# Tuning a minibinder against a UbiC-associated domain

The target is a UbiC transcription regulator-associated domain-containing protein from Actinomycetes.

Target sequence: MVFIERLRYLGDLPLSLDLTYLVPDIGTEVLGHALESEDVFPLIEQVSGQPLGSASLALEAIPADPHTAATLQLPDGAALLMLERLTSLDDGRPVDLEYIRMRGDRITMRGSLTRSST

Starting binder: MTITVERNDEHSGTAYITAGGWDVEVEVELHEDGEHPPNSAKVEVDVDDDEIDEDGLRVVQKGFAAALAVLITGDDPPADFDYTLRFDN

The two are predicted to dock like this:
Amino acid sequence: MVFIERLRYLGDLPLSLDLTYLVPDIGTEVLGHALESEDVFPLIEQVSGQPLGSASLALEAIPADPHTAATLQLPDGAALLMLERLTSLDDGRPVDLEYIRMRGDRITMRGSLTRSST
Amino acid sequence: MTITVERNDEHSGTAYITAGGWDVEVEVELHEDGEHPPNSAKVEVDVDDDEIDEDGLRVVQKGFAAALAVLITGDDPPADFDYTLRFDN
């Protein structure tokens, strides 16, 4: 697996620390690009020659390890929201596994639900 | 299932989902300044007619996860892209 770690900011706030694991054949070619300035999804499609088809998602709360806490300017062991995303090509081949660890204290999620009329 | 995810700006994203007998709209907002108590995130759900059921709960969870993923990573998926929850497979 090819491993990439990216720190993402919102303004000056260190918001998330993202771990990305790419399958070797795709990841090796992706590393040849300017990852700080290019989105990963288009790069995967470019280097594989195939469109992306799906992603499987999980959202969890986890305690921060010391490295993640220091990086996100949180106390040791602070609660994080962690989003796992496993992205597959349109043929079902899984190619990208991400662990996106975020400051939950800066996130609001609102939903409204209505029974479908159609 | 139809899911549409839009990034409104750097601070908010919205997902629209129709599935499982529910029409669902979710919004994710990011705050540069502290909005919530330490070690917490805010989740609000408003159900217009009846009690939410397991199908409605799964649809809203998928919406939150998808909108959050797009907003945080900036990766916009292709138009025919399918989202699943980890435990639905």

All structures and outcomes here are computed predictions, not measurements.

## The helix and a loop beside target R106

Problem: Is the target predicted to be bound less tightly after the binder edits H31E/I72L?

Solution: Yes, less tightly, the prediction says. E31 keeps its backbone pairing with target R106 but loses histidine's packing there. L72 reaches target I100, while binder T73 loses that contact. Losing edits are discarded, so the start remains the working design.

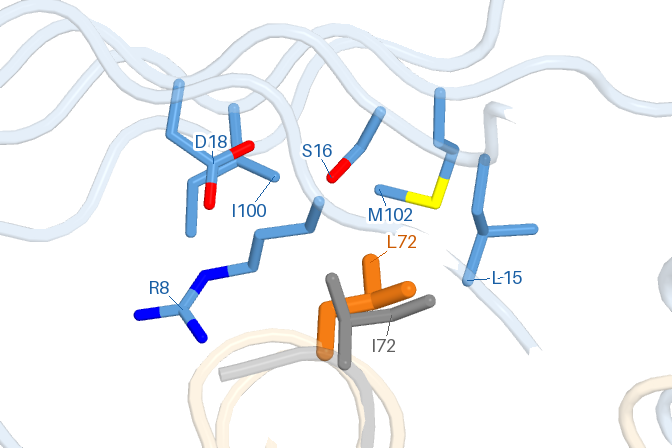
I72L near target L15, I100 and M102, with the old side chain gray, the new orange and target residues blue. Throughout, dashed lines are the polar contacts of just the one model drawn; only those that persist from model to model count as bonds in the text.

Problem: With H36N/P38L, would the modelled complex be more or less stable?

Solution: More stable, as modelled. N36 adds hydrogen bonds to the backbone of target D105, perhaps seating the loop better. Neither residue at 38 touches the target steadily here, though replacing proline could free the loop's geometry. Both edits enter the working design.

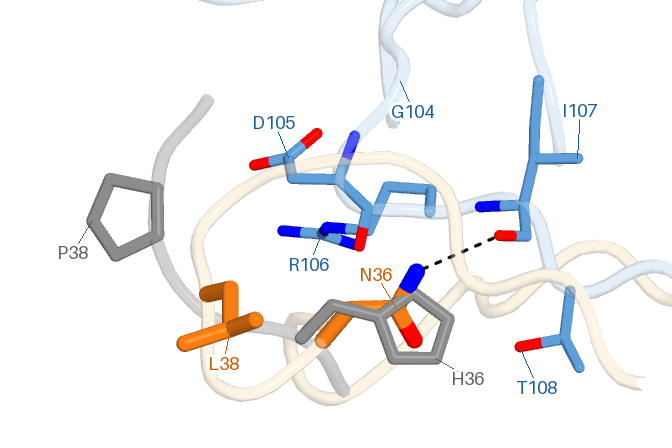
H36N/P38L near target D105, I107 and T108.

## The paired strands and neighboring loops

Problem: What does V24I/D82S do to computed affinity?

Solution: It lowers predicted affinity. I24 still rests against target L113, and S82 keeps the backbone pairing with target G53 and A55. Binder D53 loses its salt bridge to target R115, but the edited positions offer no explanation.

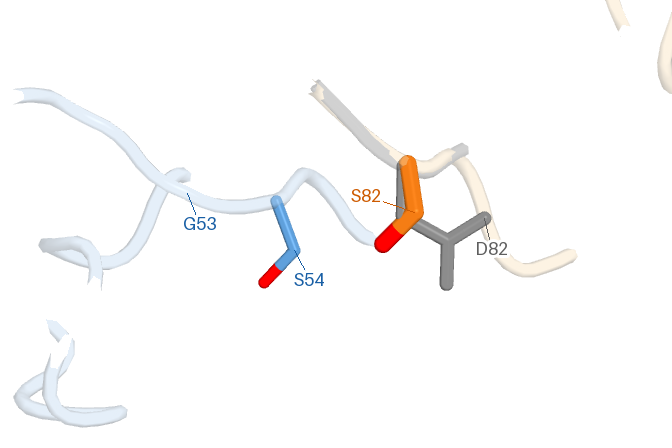
D82S beside target G53 and S54.

Problem: Is W22L/D82S expected to make the binder stickier?

Solution: No, it is predicted to be less sticky. Tryptophan's broad ring spans target L113, T114 and R115, whereas leucine reaches only R115. Lost coverage may matter, but D82S, despite again preserving its pairing, could also contribute.

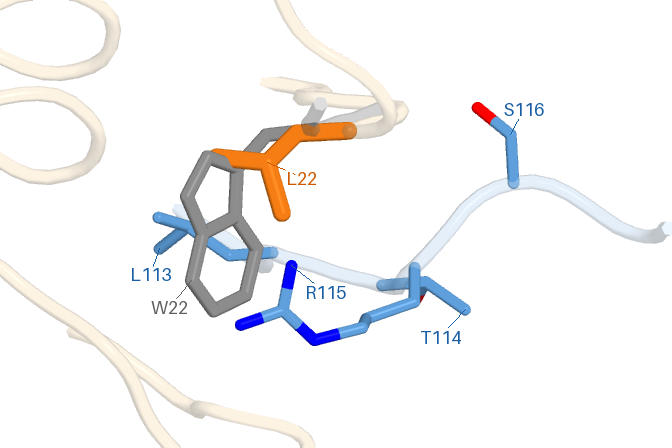
W22L alongside target L113 through S116.

Problem: Would one expect K62P/F81I to bind less well than the working design?

Solution: Yes, weaker binding is predicted. Binder F81 covers target F41, L52 through A55, and T87; isoleucine keeps only G53. Position 62 hardly meets the target, but proline could distort the binder's helix.

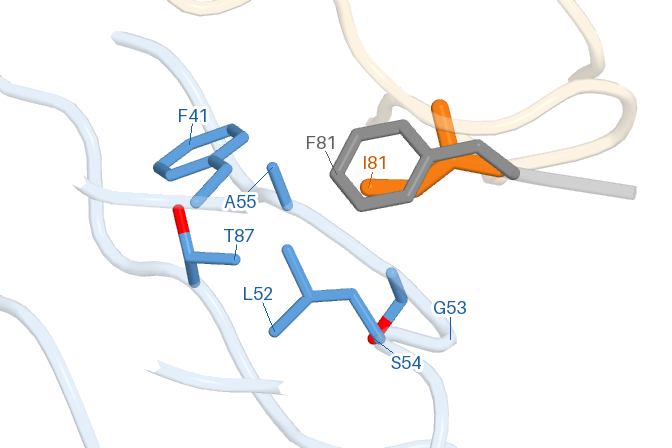
F81I near target F41, L52, G53 and T87.

Problem: Will A66Y/D75G loosen the modelled hold on the target?

Solution: Yes, the predicted hold is far looser. Binder D75 hydrogen-bonds to the backbone of target V40 and F41 and forms a salt bridge with target R85. Glycine surrenders all of this. Y66 gains contact with target L57, though its bulk may carry its own cost.

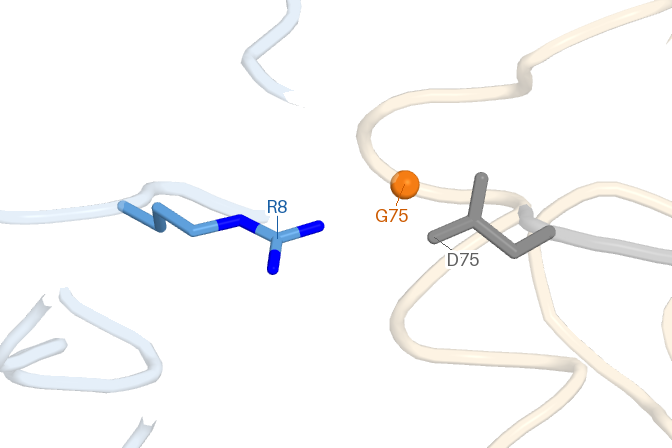
D75G with target R8, the old binder laid onto the new pose.

Problem: Would H31F/F81L make the computed complex more or less stable?

Solution: Much less stable, by prediction. F31 cannot make histidine's hydrogen bond to target T108, and L81 in the binder loses target F41, A55 and T87. As with isoleucine, being hydrophobic may not substitute for a ring's shape.

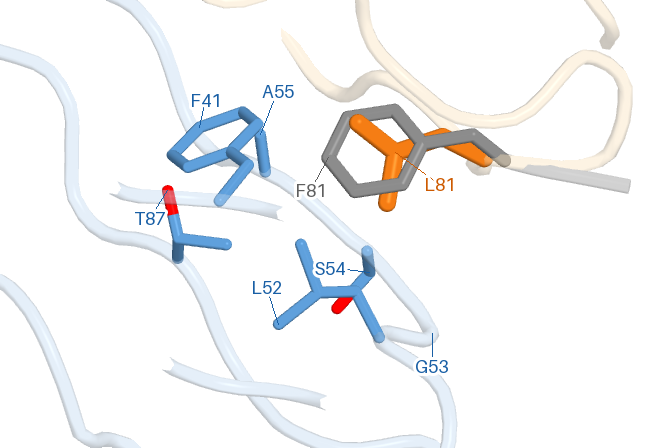
F81L near target F41, L52, A55 and T87.

Problem: How does E27K/T84S affect predicted affinity?

Solution: It raises computed affinity. Both positions keep their backbone pairing, K27 with target R110 and S84 with target A55 and L57. Binder R86 gains packing against target L86, but other contacts disappear, leaving the gain without a clear explanation. Both edits join the working design.

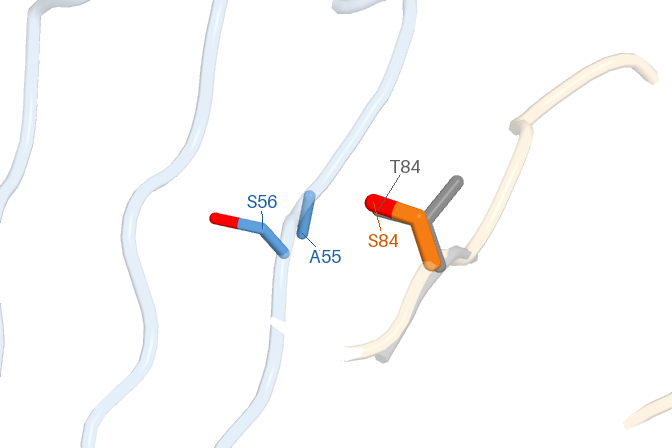
T84S beside target A55 and S56.

## Charged contacts along the interface

Problem: Is D75E/R86E expected to make the binder stickier?

Solution: No, less sticky is the prediction. E75 keeps the hydrogen bonds to target V40 and F41 but loses the salt bridge to target R85, suggesting that length matters alongside charge. Reversing the charge at binder position 86 removes all its steady contacts, including a salt bridge to target E84.

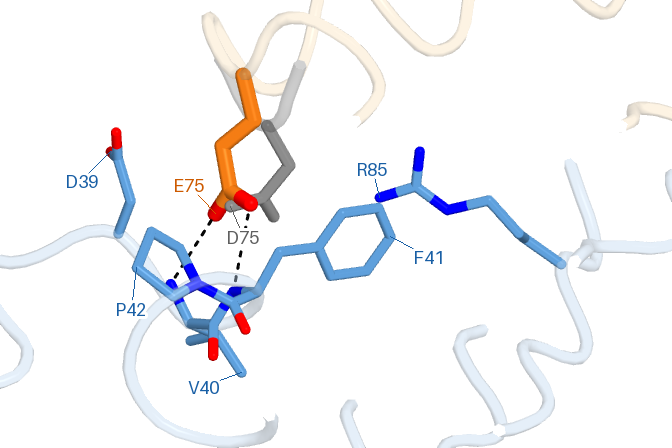
D75E near target D39, V40, F41 and R85.

Problem: Is the V24H/E29Y variant predicted to bind less well than the working design?

Solution: Yes, far weaker binding is predicted. In the working design, V24 touches target L113 and E29 forms a salt bridge with target R110. Histidine is more polar than valine and tyrosine lacks glutamate's charge, but the variant cannot be placed reliably, so these explanations are tentative.

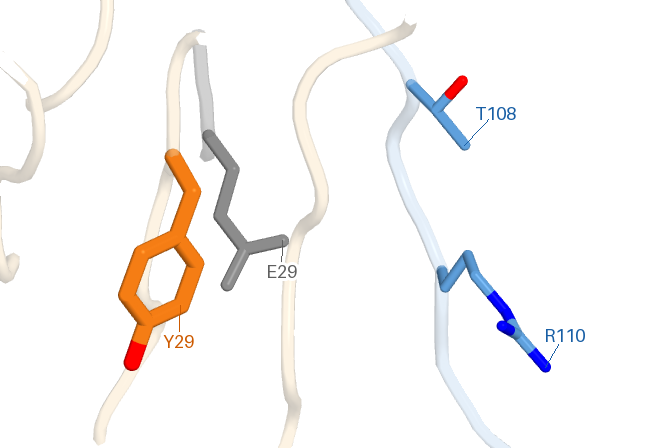
E29Y with target T108 and R110.

## Around the target's L52 to L57 stretch

Problem: Is the target expected to be held less tightly after G34P/Y83F?

Solution: Yes, less tightly in the model. F83 meets target L57 just as tyrosine does, and position 34 still only grazes target R106. The contacts do not explain the decline, though proline might constrain the loop unfavorably.

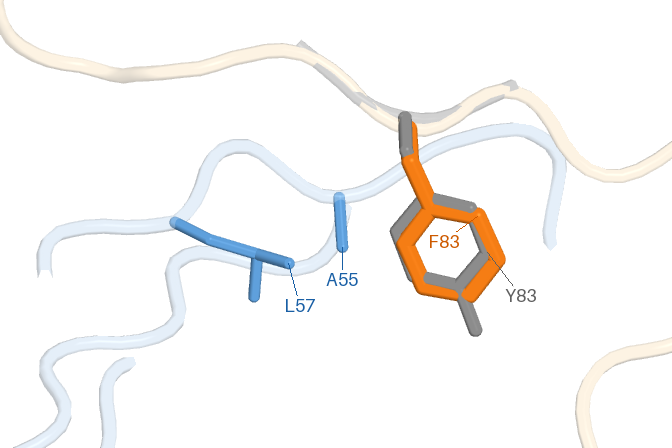
Y83F beside target A55 and L57.

Problem: If A69S/L85I went in, would the modelled complex gain or lose stability?

Solution: It is predicted to lose stability. Both new side chains nestle against target L57, and S69 hydrogen-bonds to target R85. However, binder R86 loses packing with target L57, A58 and L86, so the local gains may come at a neighbor's expense.

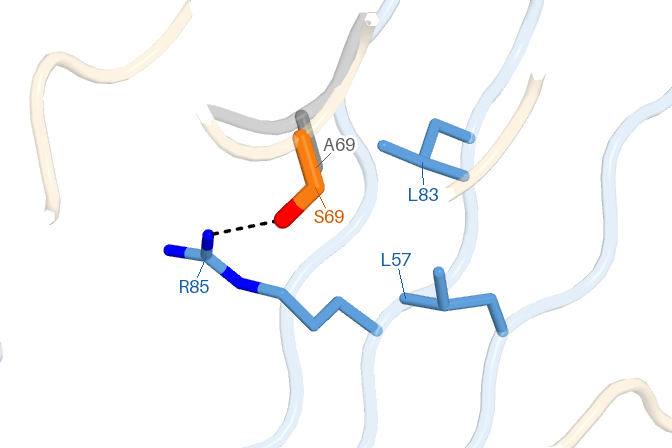
A69S near target L57, L83 and R85.

Problem: What happens to computed affinity with E32K/F81R?

Solution: Predicted affinity falls sharply. R81 leaves phenylalanine's patch for target P51 and the backbone of target L52, plausibly because burying a charge is costly. K32 retains its backbone hydrogen bond to target R106 but loses contact with target L10.

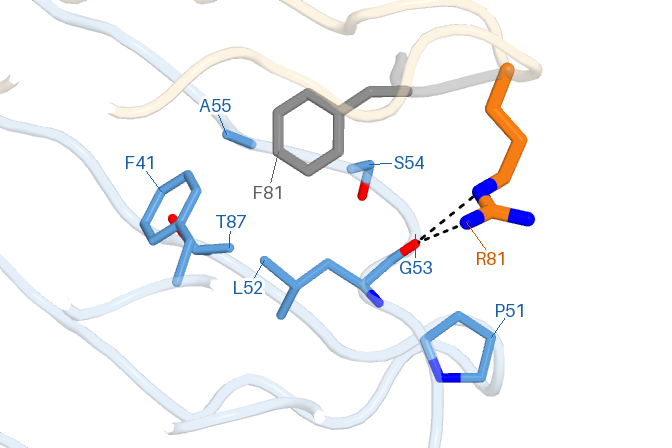
F81R near target P51, L52, A55 and T87.

## The central strand, the helix and its exit loop

Problem: Is the binder predicted to be stickier with V28I/E29D?

Solution: No, it is expected to be much less sticky. I28 still touches target M109, and D29 keeps the salt bridge to target R110. Binder D50 loses its bridge to target R115, but the contacts hardly explain so large a penalty for conservative edits.

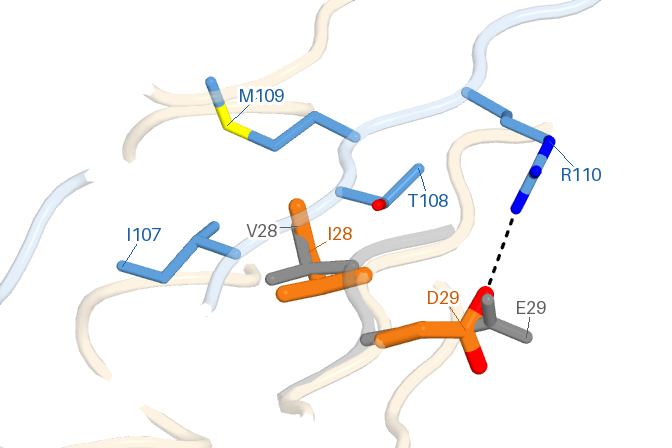
V28I/E29D alongside target I107 through R110.

Problem: Should one expect A66S/L68E to bind less well than the working design?

Solution: Yes, predicted binding is much weaker. Binder L68 sits among target L59, M102 and I107, while A66 only brushes target L57. A carboxylate probably suits that oily pocket poorly, although the variant's placement is too uncertain to reveal new contacts.

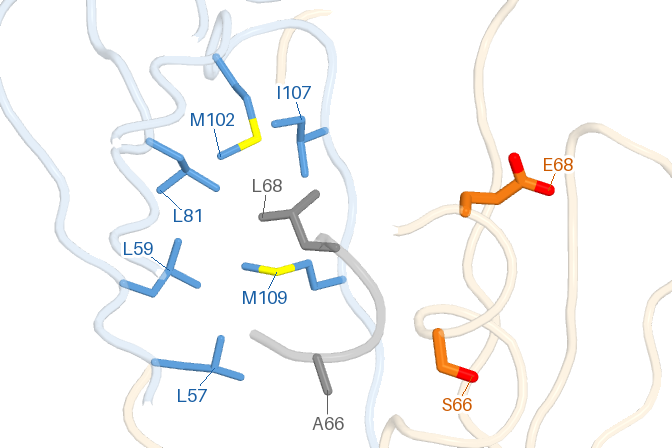
A66S/L68E laid onto the earlier design's pose, near target L57, L59, M102 and I107.

Problem: Will predicted binding be less tight after D75Q/D82A?

Solution: Yes, modelled binding weakens. Q75 touches target D39 and F41 but loses aspartate's hydrogen bonds and salt bridge. Relieving repulsion from target D39 and E98 apparently does not compensate. A82 preserves the backbone pairing, though it too could contribute.

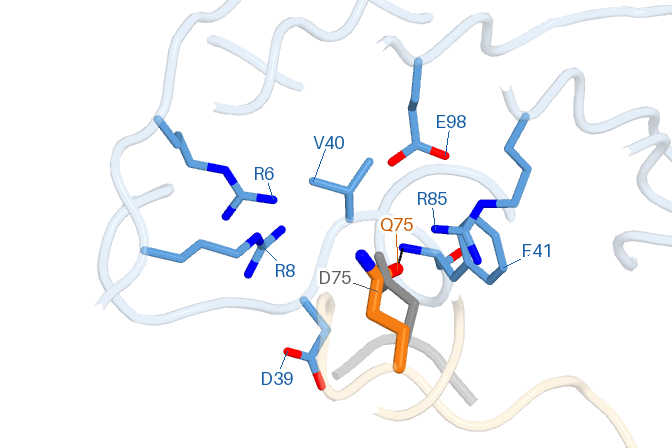
D75Q near target D39, F41, R85 and E98.

## What this target wants

The best design carries E27K/H36N/P38L/T84S and is predicted to bind far better than the start.

Final binder: MTITVERNDEHSGTAYITAGGWDVEVKVELHEDGENPLNSAKVEVDVDDDEIDEDGLRVVQKGFAAALAVLITGDDPPADFDYSLRFDN

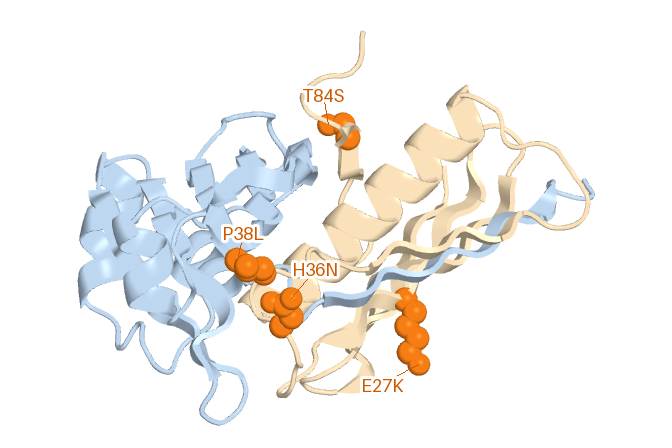
The final complex, with the target pale blue, the binder pale orange and side chains that differ from the start as orange spheres.

The predictions favor backbone pairing along the target's strands: binder residues 21 to 31 and 42 to 48 follow target R106 through S116, while binder residues 82 to 86 follow target G53 through L57. They also favor N36 with L38, and K27 with S84. Because every trial pairs its edits, individual preferences remain inferences.

For packing, the favored binder has broad aromatics at 22 and 81 and a hydrophobic side chain at 68. For polar contacts, it keeps H31 against target T108, E29 against target R110 and R86 against target E84, plus the short, acidic D75, which reaches both target R85 and the backbone of target V40 and F41.

The predictions argue against shrinking those aromatics, putting charge at 68 or 81, replacing D75 or D82, and introducing proline at 34 or 62. Even conservative swaps deserve caution, since a variant can keep its local contacts and still be predicted to bind much less well.